Designing a nanobody against a CysS/YqeB C-terminal domain

A tryptophan on a helix, surrounded by charged side chains, is the landmark of this binding site. It belongs to a CysS/YqeB C-terminal domain-containing protein from Akkermansia massiliensis, and the binder is a 119-residue nanobody. All structures and outcomes here are computed, and none has been tested in the laboratory.

The target, possibly one domain of the full protein: MRNSAQPPPEPGIFQPAWDSLNDDLNTPEALGHVFSAIRKADVPSLTPEEARRMRNAFHFILAAFGILLPEEEQAEAPEDVRTLAEQRWQARQNRDWAEADRLRAEVTALGWTIKDRKDGYDLARN

The starting nanobody: QVKLQESGGGLVQPGGSLRLSCASSVPVFSLHRVGWYRQAPGKQRELVAGITDKGSTHYADSVKGRFTISRDDAKNTVFLQMNSLTTEDTAVYYCNAEIYIDDILEEYWGQGTQVTVSS

The predicted pose of the binder on its target:
């Protein structure tokens, strides 16, 4: 009943990931458990209540990862590299292939590699 | 793994024509883009022409009106028709293909074919 009408957040199917974070911040193991739980879930067949619980548990575990992940591991490439890579992406979308090739060479010269995906790109050092 | 084999290069007089072929080990309709590049001695490799999986074409300014890129899905080949050749077109011509594998763009190069335009 209400006064505690909303239950506290809980990991749910992500309990193994939560346990791994509580075990000396074992983030690689915790991430493994998150992916495993998602793979095992049959999301289209969930009842509305089950879907709500899974959604709440997912938000809970994401917040825990956000607190525990260091900013440096998620640092972006330098601003000049990011600018060149974005200009290169736009050149490809505009079918300016010669300019895209030139900009890729500049990014490479600065020590970064562009990896294209269908909907964007990633930057990796080296 | 995509393999590309260029052919059709050779020696030709100024004003002449050549047709380059790029045969692919995978269906050319599965390639996101196929491009022809060239590299003259002592120069950087430059884009000549390209064609996308949707059939759109593009050309370097130096070859517009003289060169035509085309794709023949039945022959599994991309062609570069080169007309009105000049000595400035002398270079090794390379075929380049882009393909998405698991949503990641991969790039492949052929071995190149020599084109020599000389009197």
């Amino acid at each position: 009943m209400r006064n505690s009408a909303q239950p506290p957040p809980e990991p749910g199917i992500f309990q193994p990931a939560w346990d791994s974070l509580n075990d000396d911040l074992n983030t690689p193991e915790a991430l493994g458990h998150v992916f495993s739980a998602i793979r095992k879930a049959d999301v289209p067949s969930l009842t509305p209540e089950e879907a709500r619980r899974m959604r709440n548990a997912f938000h809970f575990i994401l917040a825990a990862f956000g607190i525990l992940l260091p900013e440096e591991e998620q640092a972006e490439a330098p601003e000049d590299v990011r600018t060149l890579a974005e200009q290169r992406w736009q050149a490809r979308q505009n079918r300016d292939w010669a300019e895209a090739d030139r900009l890729r060479a500049e990014v490479t010269a600065l020590g970064w590699t562009i990896k294209d995906r269908k909907d964007g790109y990633d930057l990796a050092r080296n | 793994q995509v393999k590309l084999q260029e052919s059709g290069g050779g020696l030709v007089q100024p004003g002449g024509s050549l047709r380059l072929s790029c045969a692919s080990s995978v269906p050319v309709f599965s390639l996101h883009r196929v491009g022809w590049y060239r590299q003259a001695p002592g120069k950087q490799r430059e884009l000549v022409a390209g064609i996308t999986d949707k059939g759109s074409t593009h050309y370097a300014d130096s070859v517009k009106g003289r060169f035509t890129i085309s794709r023949d899905d039945a022959k599994n080949t991309v062609f570069l028709q080169m007309n009105s050749l000049t000595t400035e077109d002398t270079a090794v011509y390379y075929c380049n293909a882009e393909i998405y594998i698991d949503d990641i763009l991969e790039e492949y190069w052929g071995q190149g074919t020599q084109v020599t335009v000389s009197s």

Residues are numbered sequentially along each chain, without an antibody scheme. On the target, R92, W97, A98, D101 and R104 lie in helices, D116 and R117 in a strand, and R95 and K118 in loops.

The starting nanobody gathers R33, L47 and H58 around the target's W97. Its Y37 hydrogen bonds to the target's D101 and its S56 to R95, while its CDR3 loop reaches R92, R104 and the stretch from D116 to K118. Each variant makes one change to the nanobody and is compared with the reference, the best design so far.

What does H32F do in CDR1? It comes out far behind in the prediction. The histidine only grazes the target's R92, yet with phenylalanine the nanobody cannot be placed reliably on the target. So light a contact does not explain the loss, though the larger, nonpolar ring may disturb the loop.

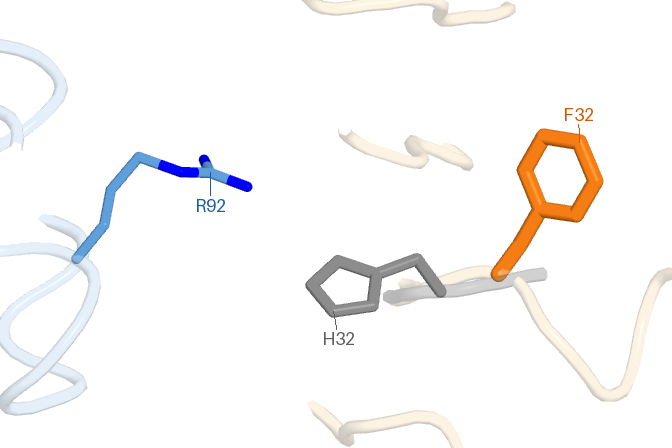
H32F is overlaid on the reference pose near the target's R92, with the old side chain gray, the new one orange and target residues blue. Here and below, any dashes link polar atoms that lie close in one sampled model; the discussion ignores those that don't recur across predictions.

How does L105S fare in CDR3? It is expected to hurt badly. The leucine lies against the target's D116, and the two residues share a hydrogen bond between their backbones. With serine, no dependable binding arrangement emerges. Serine has the same backbone groups, so the likely loss is the nonpolar bulk that holds them in place.

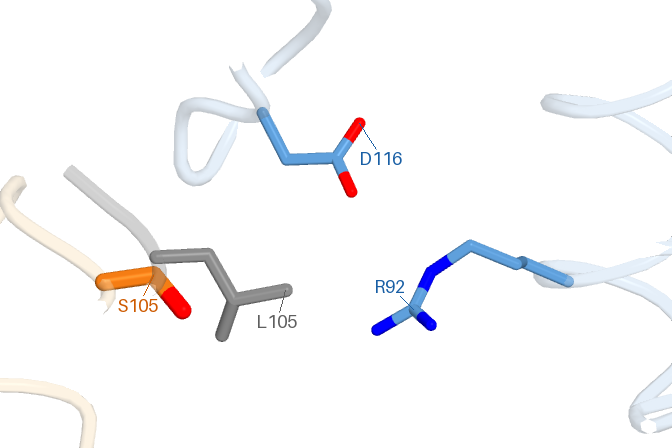
L105S is overlaid on the reference pose, with the target's R92 and D116.

What about Y100L, also in CDR3? The prediction puts it a long way behind. The tyrosine rests against the target's K118, whereas the leucine variant has no convincing fit. An aromatic ring offers a broad face to a lysine's carbon chain and can attract its charge, which leucine probably cannot match.

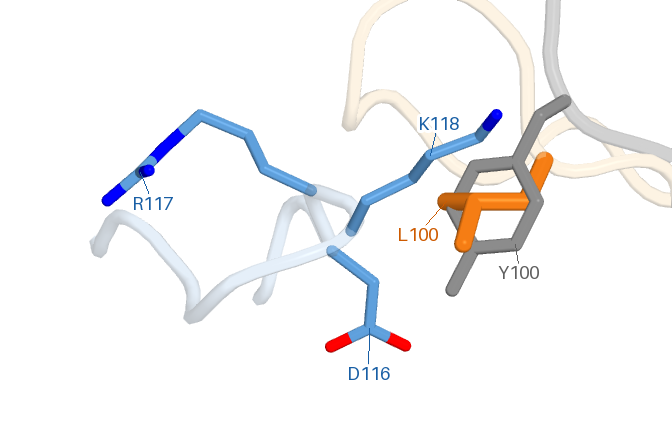
Y100L is overlaid on the reference pose, with the target's D116, R117 and K118.

And Y100D at the same position? This change is also expected to hurt greatly. The tyrosine's contact with the target's K118 gives way to an uncertain placement of the whole nanobody. Aspartate could in principle pair with lysine, but a short acid seems a poor substitute for the ring's reach and surface.

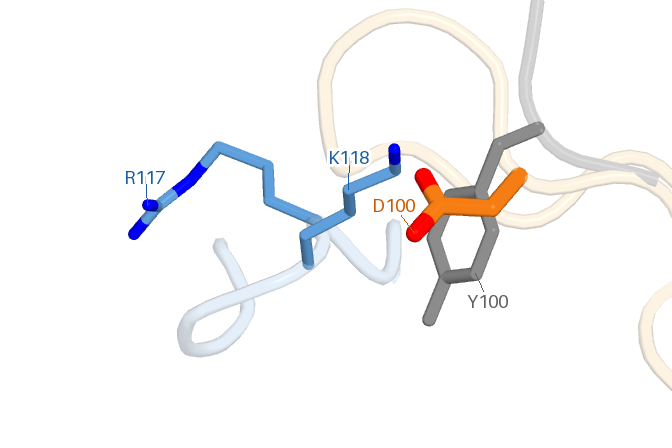
Y100D is overlaid on the reference pose, with the target's R117 and K118.

Where does L105I land? It falls far behind in the prediction. Leucine's side-chain and backbone contacts with the target's D116 are replaced by no trustworthy arrangement. Isoleucine is the same size and just as nonpolar, but branches closer to the backbone. Together with the serine result, this suggests that the position depends on leucine's particular shape.

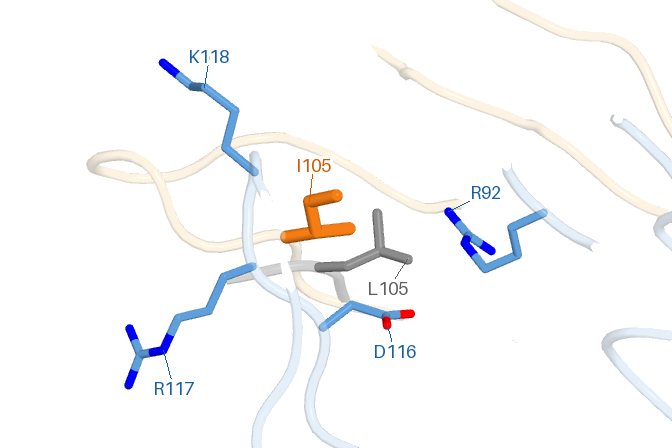
L105I is shown with the target's R92, D116, R117 and K118.

What follows from D103G in CDR3? It is expected to hurt. The aspartate only brushes the target's D116, R117 and K118, but the glycine variant's position on the target is unresolved. Glycine gives a backbone extra freedom, so the cost may come from a looser loop.

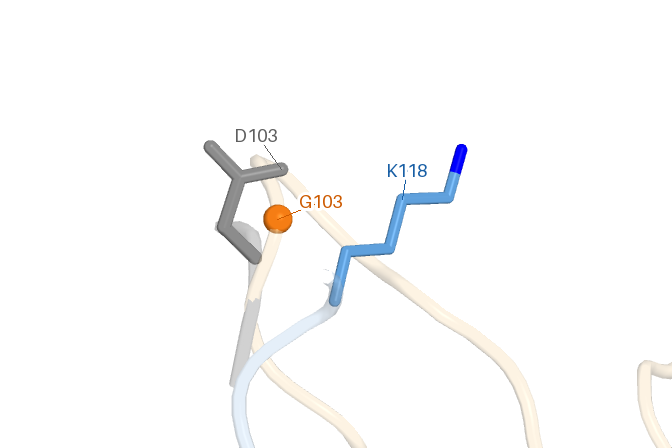
D103G is shown with the target's K118.

How does Y100P compare? It comes out behind in the prediction, though by less than the leucine and aspartate variants. Again the tyrosine that lay along the target's K118 is gone, and no reliable complex is modelled. All three replacements lack an aromatic ring, a plausible shared cause. The contacts do not say why proline costs less.

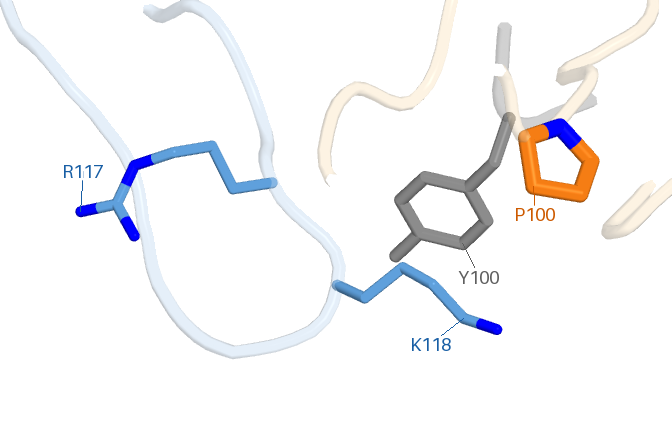
Y100P is shown with the target's R117 and K118.

What happens with F29S in CDR1? It comes out far ahead in the prediction and becomes the reference, so later variants carry S29. Neither phenylalanine nor serine touches the target consistently, and contacts therefore do not explain the gain. A small polar residue may let CDR1 settle into a more suitable shape, but that is conjecture.

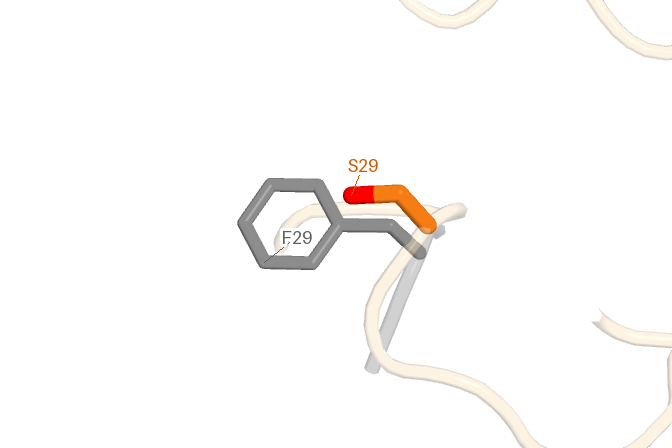
F29S is shown with no target residue near enough to be drawn.

What is the effect of E107Q in CDR3? The change is expected to hurt severely. The glutamate forms a salt bridge with the target's R104, while glutamine makes only glancing contact with that arginine. The two side chains are almost the same shape, which points to the negative charge as the important feature.

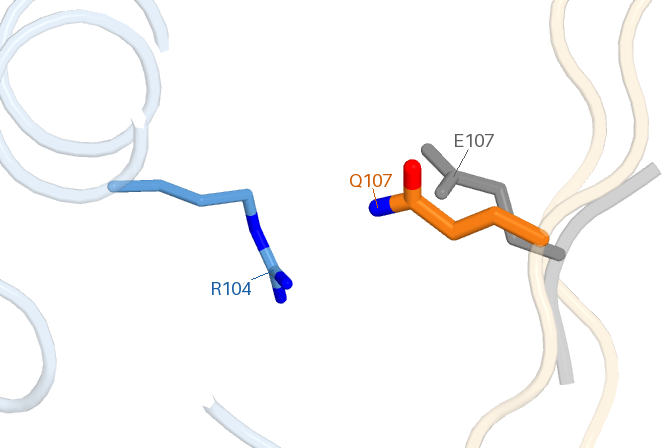
E107Q is shown with the target's R104.

How does R33A turn out in CDR1? It ends up far behind in the prediction. The arginine lies against the target's W97, and with alanine the nanobody finds no well-defined seat. Arginine's long chain and flat, charged tip suit a tryptophan ring, and alanine is presumably too short to cover it.

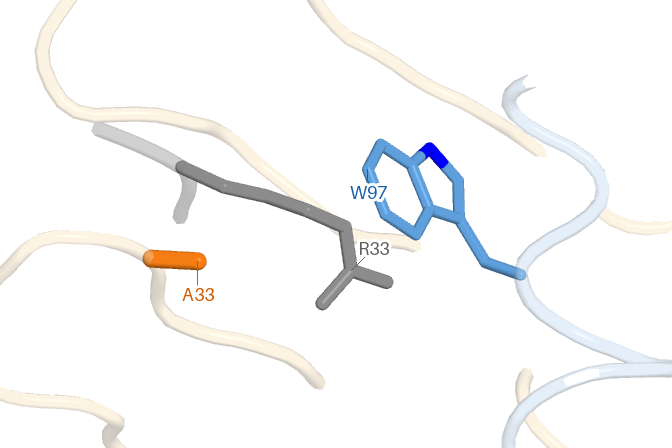
R33A is shown with the target's W97.

What does K54D do in CDR2? It is expected to help, and it joins S29 in the new reference. The lysine only skims the target's R95, with two positive charges close together. Aspartate forms a salt bridge with that arginine, so the gain plausibly comes from turning a repulsion into an attraction.

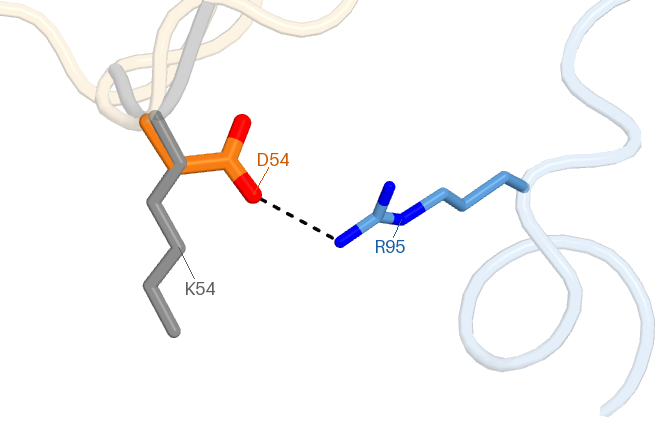
K54D is shown with the target's R95.

And D54F at that position? The prediction leaves it far behind, and D54 stays. The salt bridge to the target's R95 disappears, and phenylalanine makes no lasting contact with the target. Aromatic rings can stack with arginine, but this one does not appear to. Across lysine, aspartate and phenylalanine, negative charge best accounts for the preference.

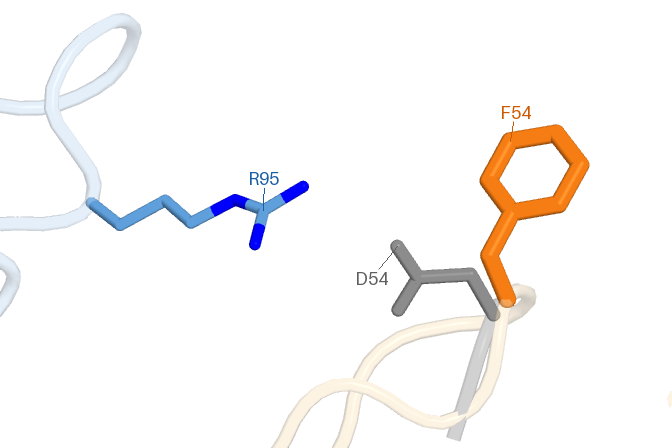
D54F is shown with the target's R95.

Where does I104V in CDR3 stand? It comes out about level in the prediction, and the reference keeps isoleucine. I104 sits against the target's R117, while the shorter valine only lightly meets D116 and R117. Close packing here seems to matter little, at least when the side chain remains branched and nonpolar.

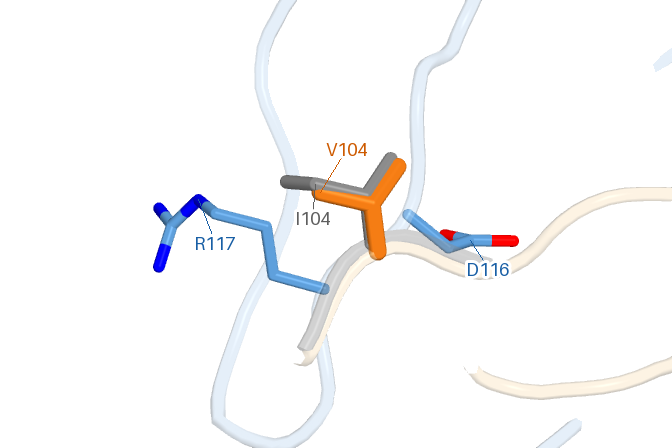
I104V is shown with the target's D116 and R117.

What comes of D103N? It is expected neither to help nor to hurt, and is not carried forward. In the current reference, the backbone of D103 hydrogen bonds to the backbone of the target's K118. Asparagine keeps that bond and also leans against the lysine, with no evident gain. The aspartate's charge appears dispensable.

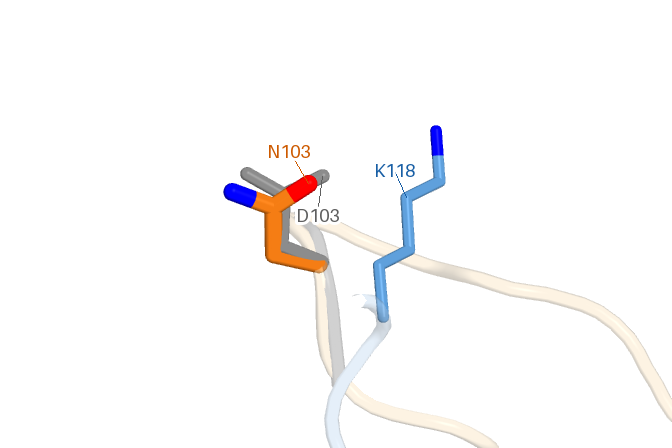
D103N is shown with the target's K118.

And how does D103S fare? The prediction has it roughly even with the reference, which keeps D103. Serine, like aspartate, makes the backbone hydrogen bond to the target's K118. This fits the idea that the position needs a steady backbone more than a particular side chain, although glycine was tried on the starting design, so the comparison is indirect.

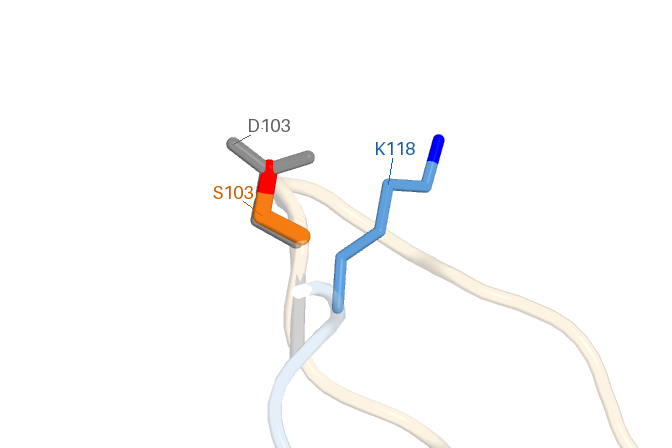
D103S is shown with the target's K118.

The best design overall is F29S+K54D. It comes out far ahead of the start in the prediction, and its interface is modelled with moderate confidence.

Its sequence: QVKLQESGGGLVQPGGSLRLSCASSVPVSSLHRVGWYRQAPGKQRELVAGITDDGSTHYADSVKGRFTISRDDAKNTVFLQMNSLTTEDTAVYYCNAEIYIDDILEEYWGQGTQVTVSS

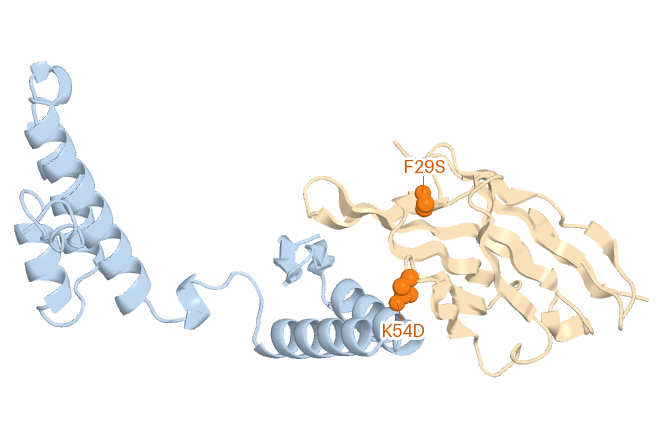
The final complex has the target in pale blue, the nanobody in pale orange and the side chains changed by F29S+K54D as orange spheres.

What does this target want from a binder? The predictions favor acidic partners for its arginines: the nanobody's D54 for R95 and E107 for R104. The nanobody's E98 likewise pairs with R92, but was never varied. They also favor covering the target's W97 with the long side chain of R33. The nanobody's L47, T52 and H58 touch that ring too, and its Y37 and S56 hydrogen bond to D101 and R95, all untested by any change.

Along the target's D116 to K118, the predictions favor an aromatic tyrosine at nanobody position 100 and leucine at 105, with backbone hydrogen bonds from 103 and 105. Position 103 accepts aspartate, asparagine or serine, and 104 accepts isoleucine or valine. In CDR1, serine is favored at 29 and histidine at 32, each over phenylalanine. The things to avoid, by these predictions, are losing the acids at 54 and 107, trimming R33, replacing Y100, putting glycine at 103, and altering L105, even to isoleucine.